The target was a GIY-YIG nuclease family protein from Eubacteriales, possibly just one domain of it, and the binder was a nanobody of 118 residues.

Target sequence: MTERQKQLRDAYKAMKPPMGVYIFECLPTGKAYLGAAQDLRGRMNGTRFKLESGFYPCKSLLADWKQYGSEQFRIEVLETLAYDEKDEARTDYREDLEALRDLIAERYPEHEFLRT

Starting nanobody: QVQLVESGGGLVQAGGSLRLSCAASRSDLDFHLIGWYRQAPGKQRELVADIFQSGNKFYADSVKGRFTIARDNAKNTAYLQMNSLKPEDTAVYYCNAFDLYRVGGQLWGQGTQVTVSS

This is the structural model for those sequences.
Amino acid sequence: MTERQKQLRDAYKAMKPPMGVYIFECLPTGKAYLGAAQDLRGRMNGTRFKLESGFYPCKSLLADWKQYGSEQFRIEVLETLAYDEKDEARTDYREDLEALRDLIAERYPEHEFLRT
Amino acid sequence: QVQLVESGGGLVQAGGSLRLSCAASRSDLDFHLIGWYRQAPGKQRELVADIFQSGNKFYADSVKGRFTIARDNAKNTAYLQMNSLKPEDTAVYYCNAFDLYRVGGQLWGQGTQVTVSS
């Protein structure tokens, strides 16, 4: 790894993109597909791209996407999680994001979790 | 040590109103979620309403349009305004809060009795 490559990776880690919990809700069925991500924009855009290409690990979501089309989905950020200002060195929030997702899931009786 | 302190319960006639408060004993906490559960005799505890730090709110169907939840993030305090109270709202009301970073879980209050007479 070159010094430049290391510098670019370190700068990306320091960005602290908005993180939190997002939804792909299939409006015709009412089914909520809930996900957590440390980079919300990247994860939500990546998910839409994979679904449009016809390949996504969550088969239930892919099937609903193919059957109803993207315009029948509510796609949005449900809640953000602020980075812990008292632990600025921390870089992994996976467990906290999944805990926040689980709290939100109590509001959605028909839900399925997307891969974090 | 962190404690949740509830207040505002009591006896009220049907159609009346009460305002519940829940405050935390520590000012250094950021409750990601604060809410209210209730438990009537012989029934399971049920979620009534909760509110995220962002202001994102939830209400159980049985209380929509009658109850309003709000929070003051600076004081780590939540309020439940309960209007148009019915006898079926009679229960012990428990404050519940989540702090993901400092507590790493949920906290419960001791409960406050709400009794609605006909």

The site on the target combined a strand (L78 to T80), a loop containing L81, D84 and K86, and a helical stretch running to R107. It mixed exposed leucines with charged side chains. Residues are numbered sequentially along each chain, with no antibody scheme. Both chains have an L100 and an L103 or V103 at the same numbers, so ownership deserves attention.

All structures were computed, and every verdict on binding was derived from those models without any measurement. Each variant was built on the running best and compared with it, beginning with the starting nanobody.

For F98L, the predicted call was worse. In the binder's CDR3, F98 had rested against the target's L103. Leucine kept that contact, but the binder's N56 lost a hydrogen bond to the target's R107. The smaller side chain may have supported the interface less well, and the swap was dropped.

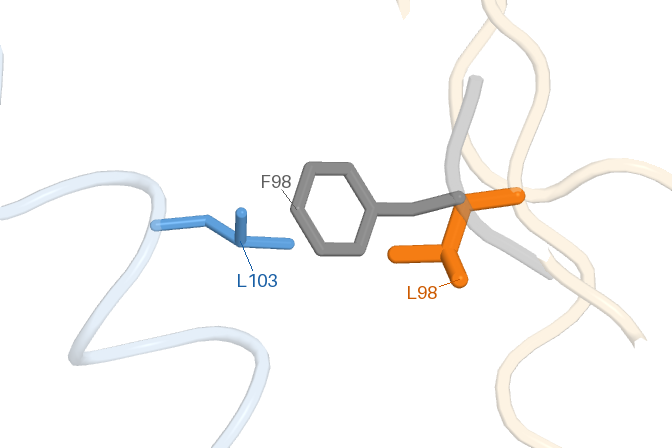
F98L beside target L103, with the old side chain in gray, the new one in orange and target residues in blue. Here and below, any dashes link polar atoms that lie close in one sampled model; a bond that most other predictions lack is treated as absent in the text.

In this binder, D50Q was predicted to reduce binding sharply. D50, in CDR2, had formed a salt bridge with the target's R107, and with glutamine the model could not place the binder reliably. Glutamine can hydrogen bond but is neutral and longer, which suggested that the charge or the fit of aspartate mattered.

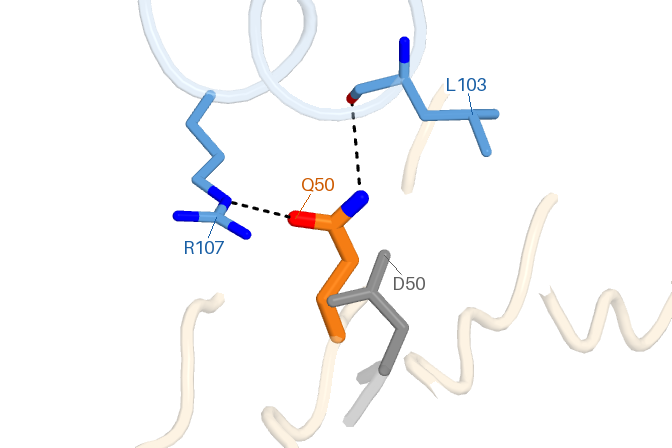
D50Q with target L103 and R107.

When Y101I was applied, modelled binding weakened greatly. The CDR3 tyrosine had lain against the target's L81, D84, Y93 and D96 and hydrogen bonded to the backbone of A82. The variant had no dependable docking position. Isoleucine is short, branched and nonpolar, and probably lacked the reach and polar tip to engage this largely polar surface.

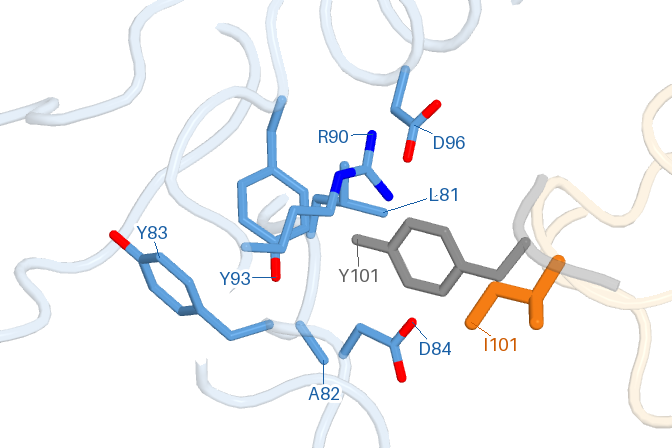
Y101I among target residues including L81, A82, D84, Y93 and D96.

The N56F variant was expected to bind far more weakly than the running best. N56, in CDR2, had hydrogen bonded to the target's R107 through both backbone and side chain. Phenylalanine adds bulk and removes the polar side chain, a likely reason why no convincing complex emerged.

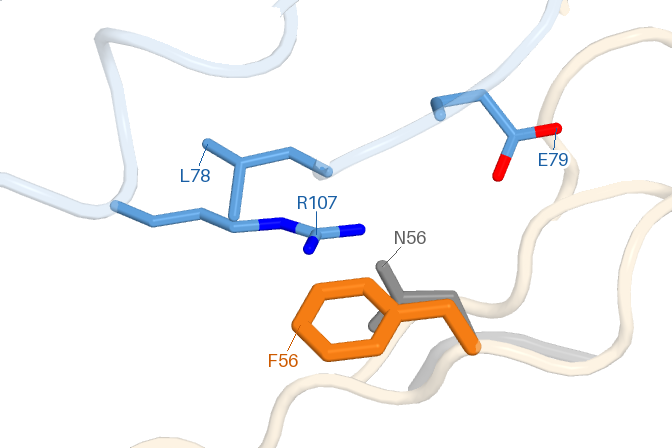
N56F near target L78, E79 and R107.

Next came V103L, which was predicted to enhance binding. Neither valine nor leucine at this position in the binder's CDR3 touched the target consistently, so the contacts did not explain the gain. The variant became the running best.

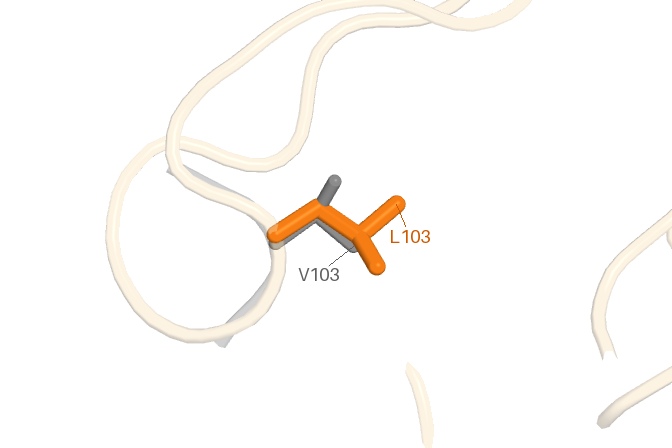
V103L, with no target residue close enough to be drawn.

For L100Y, the computed call was much worse. The binder's L100, in CDR3, had only grazed the target's L81, D96, A99 and L100, yet tyrosine left the binding mode unresolved. Light contact need not mean spare room, and the ring was perhaps too large for the space.

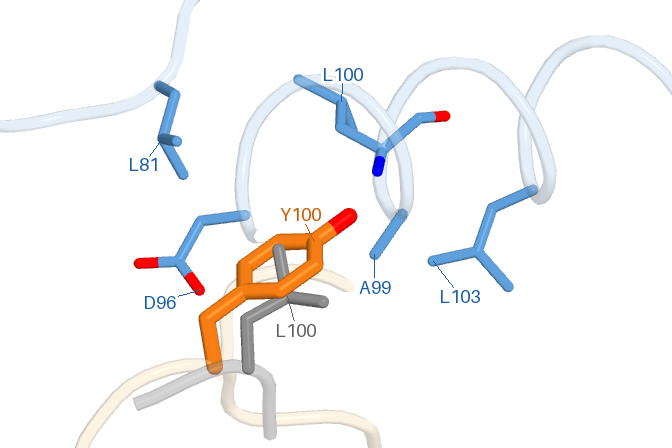
Binder swap L100Y among target L81, D96, A99, L100 and L103.

F58Y did not appreciably alter predicted binding. In the binder's CDR2, both rings lay against the target's R107, as aromatic side chains often do with arginine. The added hydroxyl brought no new contact, and F58 stayed in the running best.

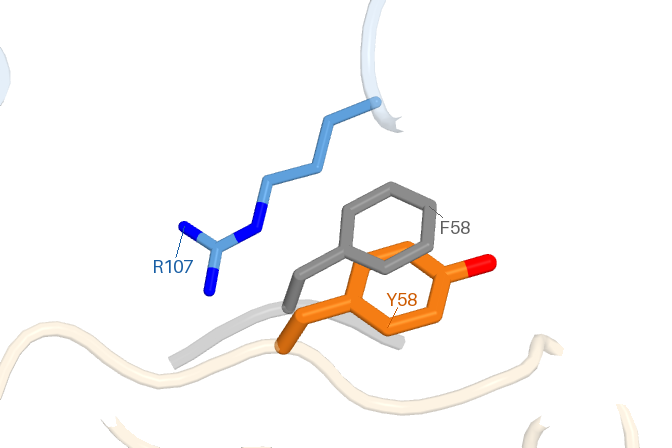
F58Y beside target R107.

With F98V applied, binding was expected to weaken severely. The binder gave up the ring that met the target's L103 and no longer docked with any certainty. Valine is smaller than leucine and fared worse, suggesting that this position needed a large hydrophobic surface.

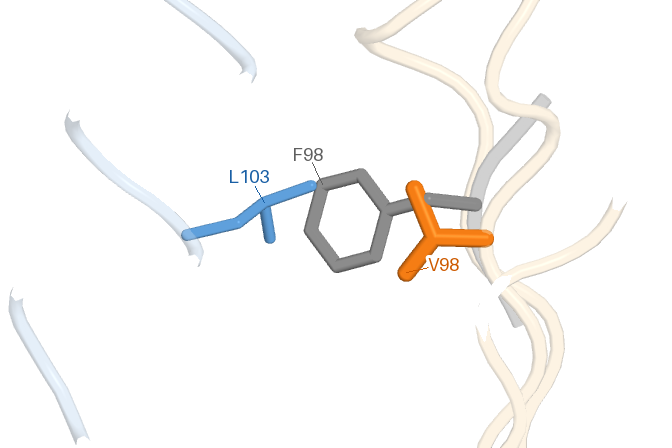
F98V beside target L103.

The S54R+R102K variant showed far weaker predicted binding than the running best. S54, in CDR2, had hydrogen bonded to the target's E79. R102, in CDR3, had formed a salt bridge with the target's D84 while lying against the similarly charged K86. Both new side chains could in principle pair with those acids, but no reliable complex resulted. The loss could not be assigned to either swap alone.

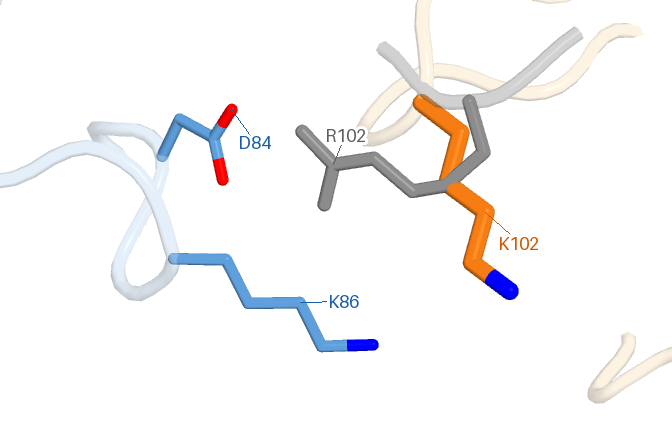
R102K near target D84 and K86, with the variant laid onto the earlier design's pose.

Then came D99E+Y101K, both in CDR3, and the prediction was enhanced binding. The binder shifted on the target. K101 traded the tyrosine's contacts for packing and a salt bridge with the target's E95, plus a backbone hydrogen bond to D96. E99 just brushed the target's D96, where aspartate had made no lasting contact.

Elsewhere, the binder's H32 gained contact with the target's A82, and its framework L47 with E106 and R107. The binder's R102 was no longer close to the like charge of the target's K86, although N56 lost a hydrogen bond to the backbone of the target's L78. A long, positive lysine plausibly suited the acidic helix, but neither swap was tested alone. The pair was carried forward in the running best.

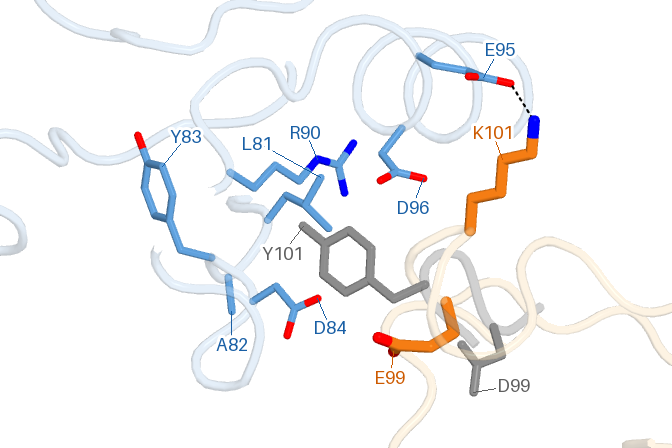
D99E+Y101K among target residues including L81, A82, D84, E95 and D96.

For R102L, the predicted call was far worse. Leucine could not replace the salt bridge to the target's D84 and made no stable contact of its own. The binder's H32, L100 and K101 also lost contacts with the target's A82, D84 and D96, respectively. The arginine therefore seemed to help hold its neighbors in place.

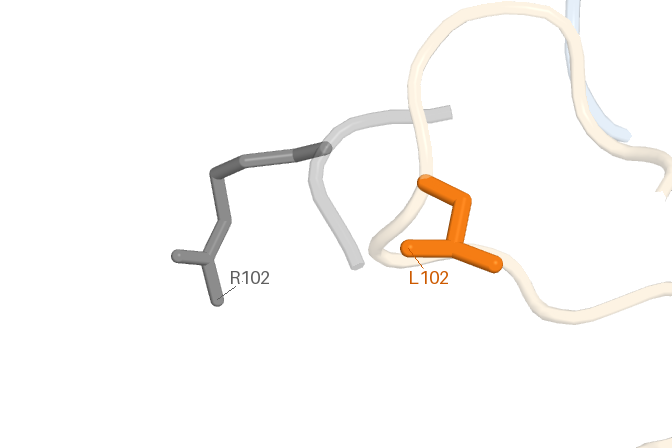
R102L, with the old binder laid onto the new pose and no target residue close enough to be drawn.

In this binder, F58L greatly reduced computed binding. Leucine still touched the target's R107, but the binder's L47 lost the target's E106 and R107, and the binder's Q106 lost the target's L103. Since tyrosine had been tolerated, a flat ring was probably what seated this side of the interface.

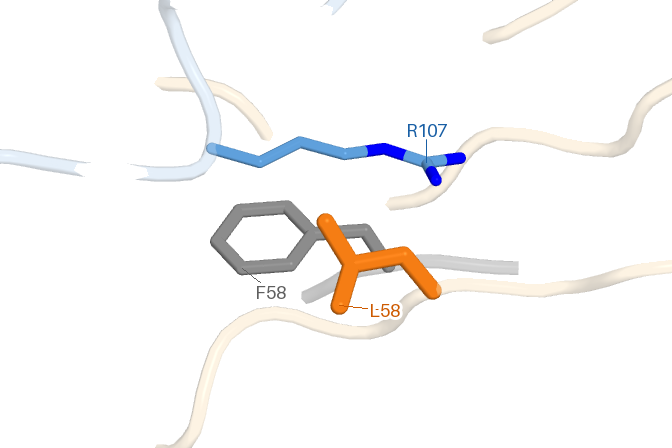
F58L beside target R107.

When F52Y was applied, predicted binding strengthened. In CDR2, F52 had lain against the target's E79, L100, I104 and R107. Tyrosine kept E79 and L100, gave up the other two, and gained packing and a hydrogen bond with T80, at that residue's backbone. The binder's N56 switched its hydrogen bonding from the target's R107 to E79. The binder's L33 also reached the target's L100, while H32 lost the target's A82.

The hydroxyl likely helped by giving the ring a polar attachment to the target's strand. This variant became the running best.

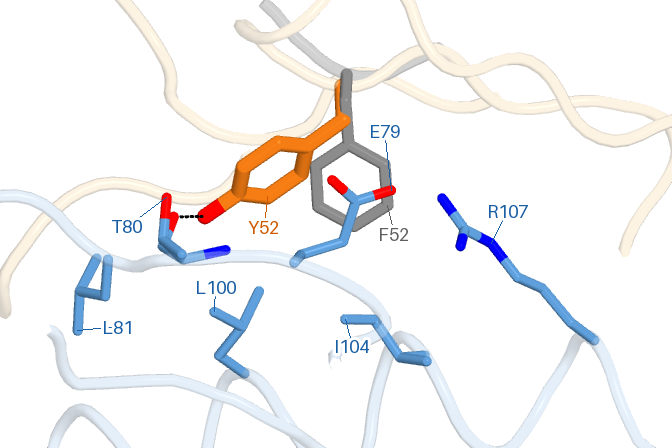
F52Y among target E79, T80, L81, L100, I104 and R107.

The R102H variant was expected to bind more weakly than the running best. The salt bridge with the target's D84 dwindled to a faint touch. Histidine is shorter than arginine and mostly neutral, so it probably supplied neither the reach nor the charge, though it cost less than leucine had.

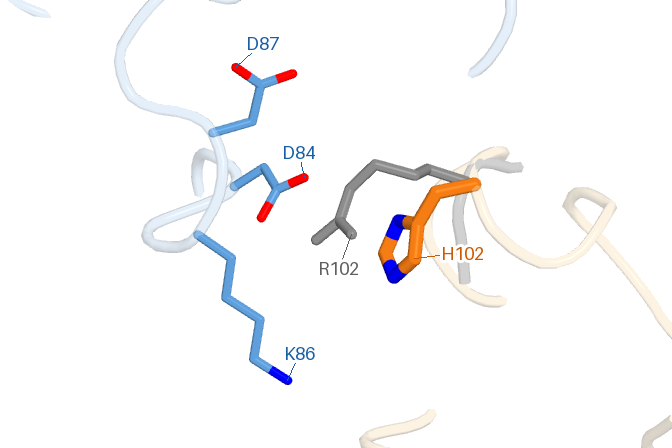
R102H near target D84, K86 and D87.

N56I+R102H was predicted to reduce binding drastically, and no trustworthy docking was found. The binder's N56 had been packing and hydrogen bonding with the target's E79, and R102 pairing with the target's D84. R102H alone had been less damaging, so isoleucine appeared to add to the loss. As with phenylalanine, a nonpolar side chain seemed unsuited to position 56.

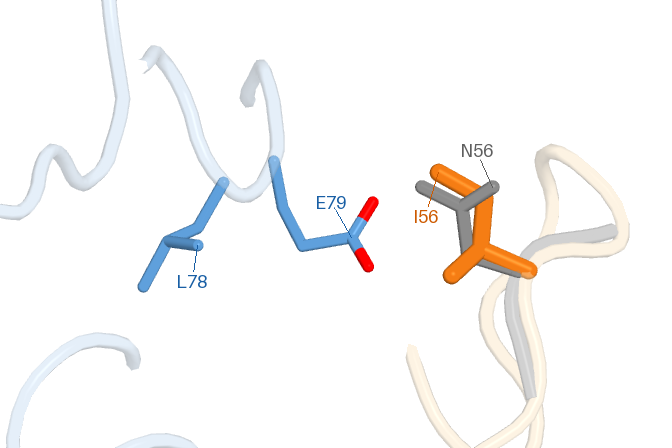
N56I near target L78 and E79, with the variant laid onto the earlier design's pose.

For F58L, now on the running best containing Y52, the computed call was again far worse. With the ring removed from the target's R107, the binder this time found no settled position. The preference for an aromatic residue thus appeared in both backgrounds.

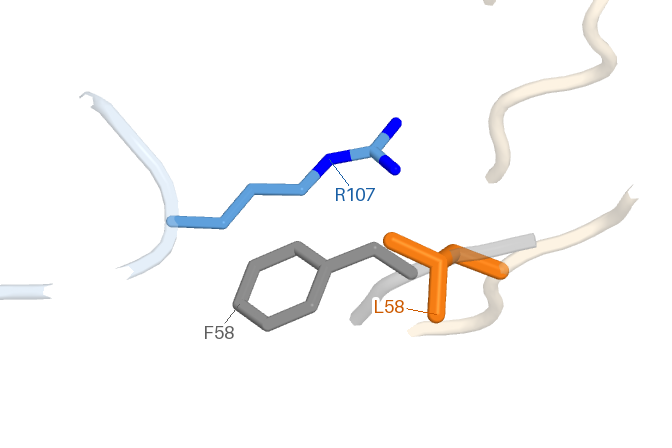
F58L in the Y52 background, beside target R107.

In this binder, F98S+L100V cut predicted binding heavily. F98 had by now been covering the target's D96, A99, L100 and L103, while the binder's L100 met the target's L81, D84 and D96. Shrinking both CDR3 residues removed much hydrophobic surface, and the complex became uncertain. The result agreed with the earlier losses at F98 but did not isolate the effect of valine at 100.

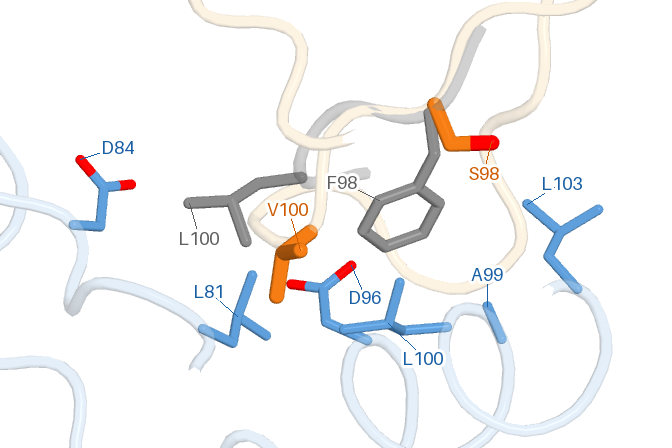
F98S+L100V among target L81, D84, D96, A99, L100 and L103, with the variant laid onto the earlier design's pose.

When L33K+D50N was applied, modelled binding weakened greatly. L33, in CDR1, had rested on the target's L100 and L103, and D50 had paired with the target's R107. The variant put a charge against those leucines and neutralized the arginine's partner. Either could explain why it failed to dock convincingly.

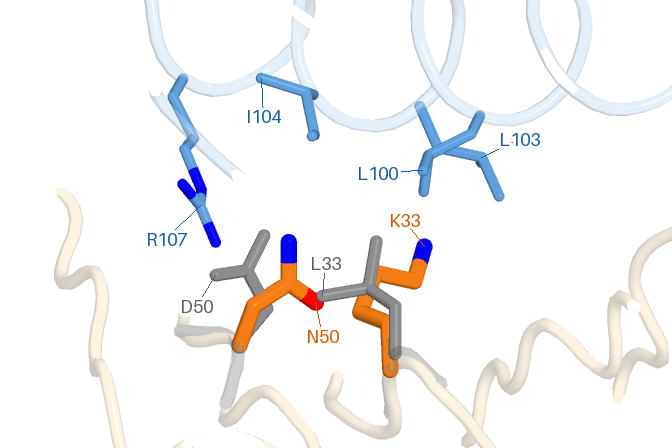
L33K+D50N near target L100, L103, I104 and R107, with the variant laid onto the earlier design's pose.

The L100I+Q106V variant showed predicted binding on par with the running best. In CDR3, I100 kept the leucine's contacts with the target's L81, D84 and D96, and V106 touched the target's L103 as glutamine had. The preserved packing fitted the unchanged outcome, and the pair was not carried forward.

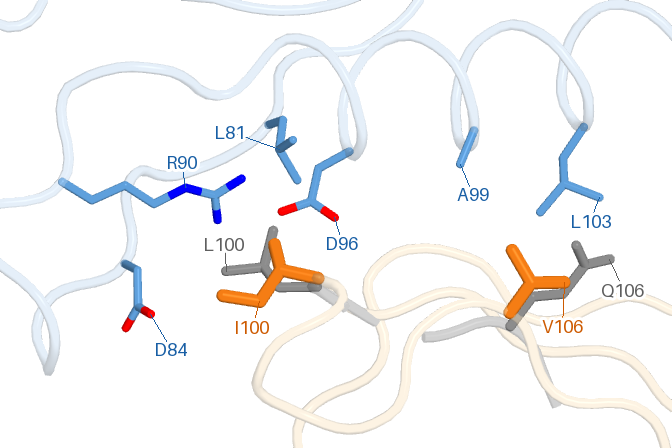
L100I+Q106V among target residues including L81, D84, D96, A99 and L103.

The best design overall was F52Y+D99E+Y101K+V103L. Its modelled interface was confident, and its predicted binding was far better than that of the starting nanobody.

Final nanobody: QVQLVESGGGLVQAGGSLRLSCAASRSDLDFHLIGWYRQAPGKQRELVADIYQSGNKFYADSVKGRFTIARDNAKNTAYLQMNSLKPEDTAVYYCNAFELKRLGGQLWGQGTQVTVSS

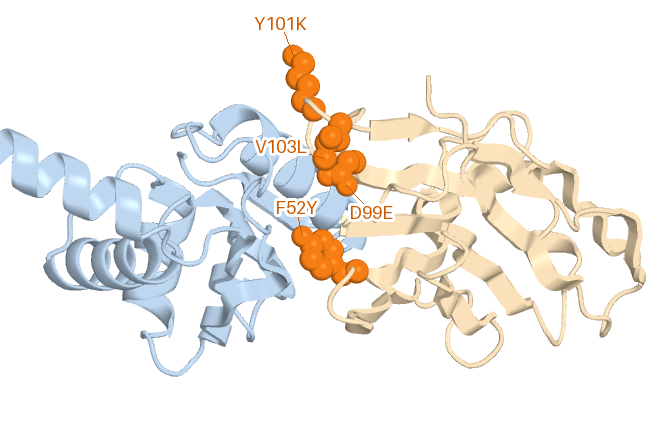
The whole final complex, with the target in pale blue, the binder in pale orange and side chains that differ from the start as orange spheres.

Against this target, the predictions favored a hydrophobic center bordered by matched charges. The binder's F98 and L33 covered the target's L100 and L103, and position 98 did best with its large ring. The binder's position 100 suited a medium aliphatic side chain, either leucine or, alongside Q106V, isoleucine. Around that center, the binder's D50 paired with the target's R107, R102 with D84, and K101, introduced together with E99, with E95.

In CDR2, the predictions also favored an aromatic residue at 58 against the target's R107, tyrosine at 52 to reach the backbone of T80, and small polar residues facing E79, with firmer evidence for N56 than for S54. Leucine at the binder's position 103 helped for reasons the contacts did not reveal. The changes to avoid, by these predictions, were neutralizing D50 or R102, shrinking F98, removing the ring at 58, making 56 nonpolar, and placing tyrosine at 100 or isoleucine at 101.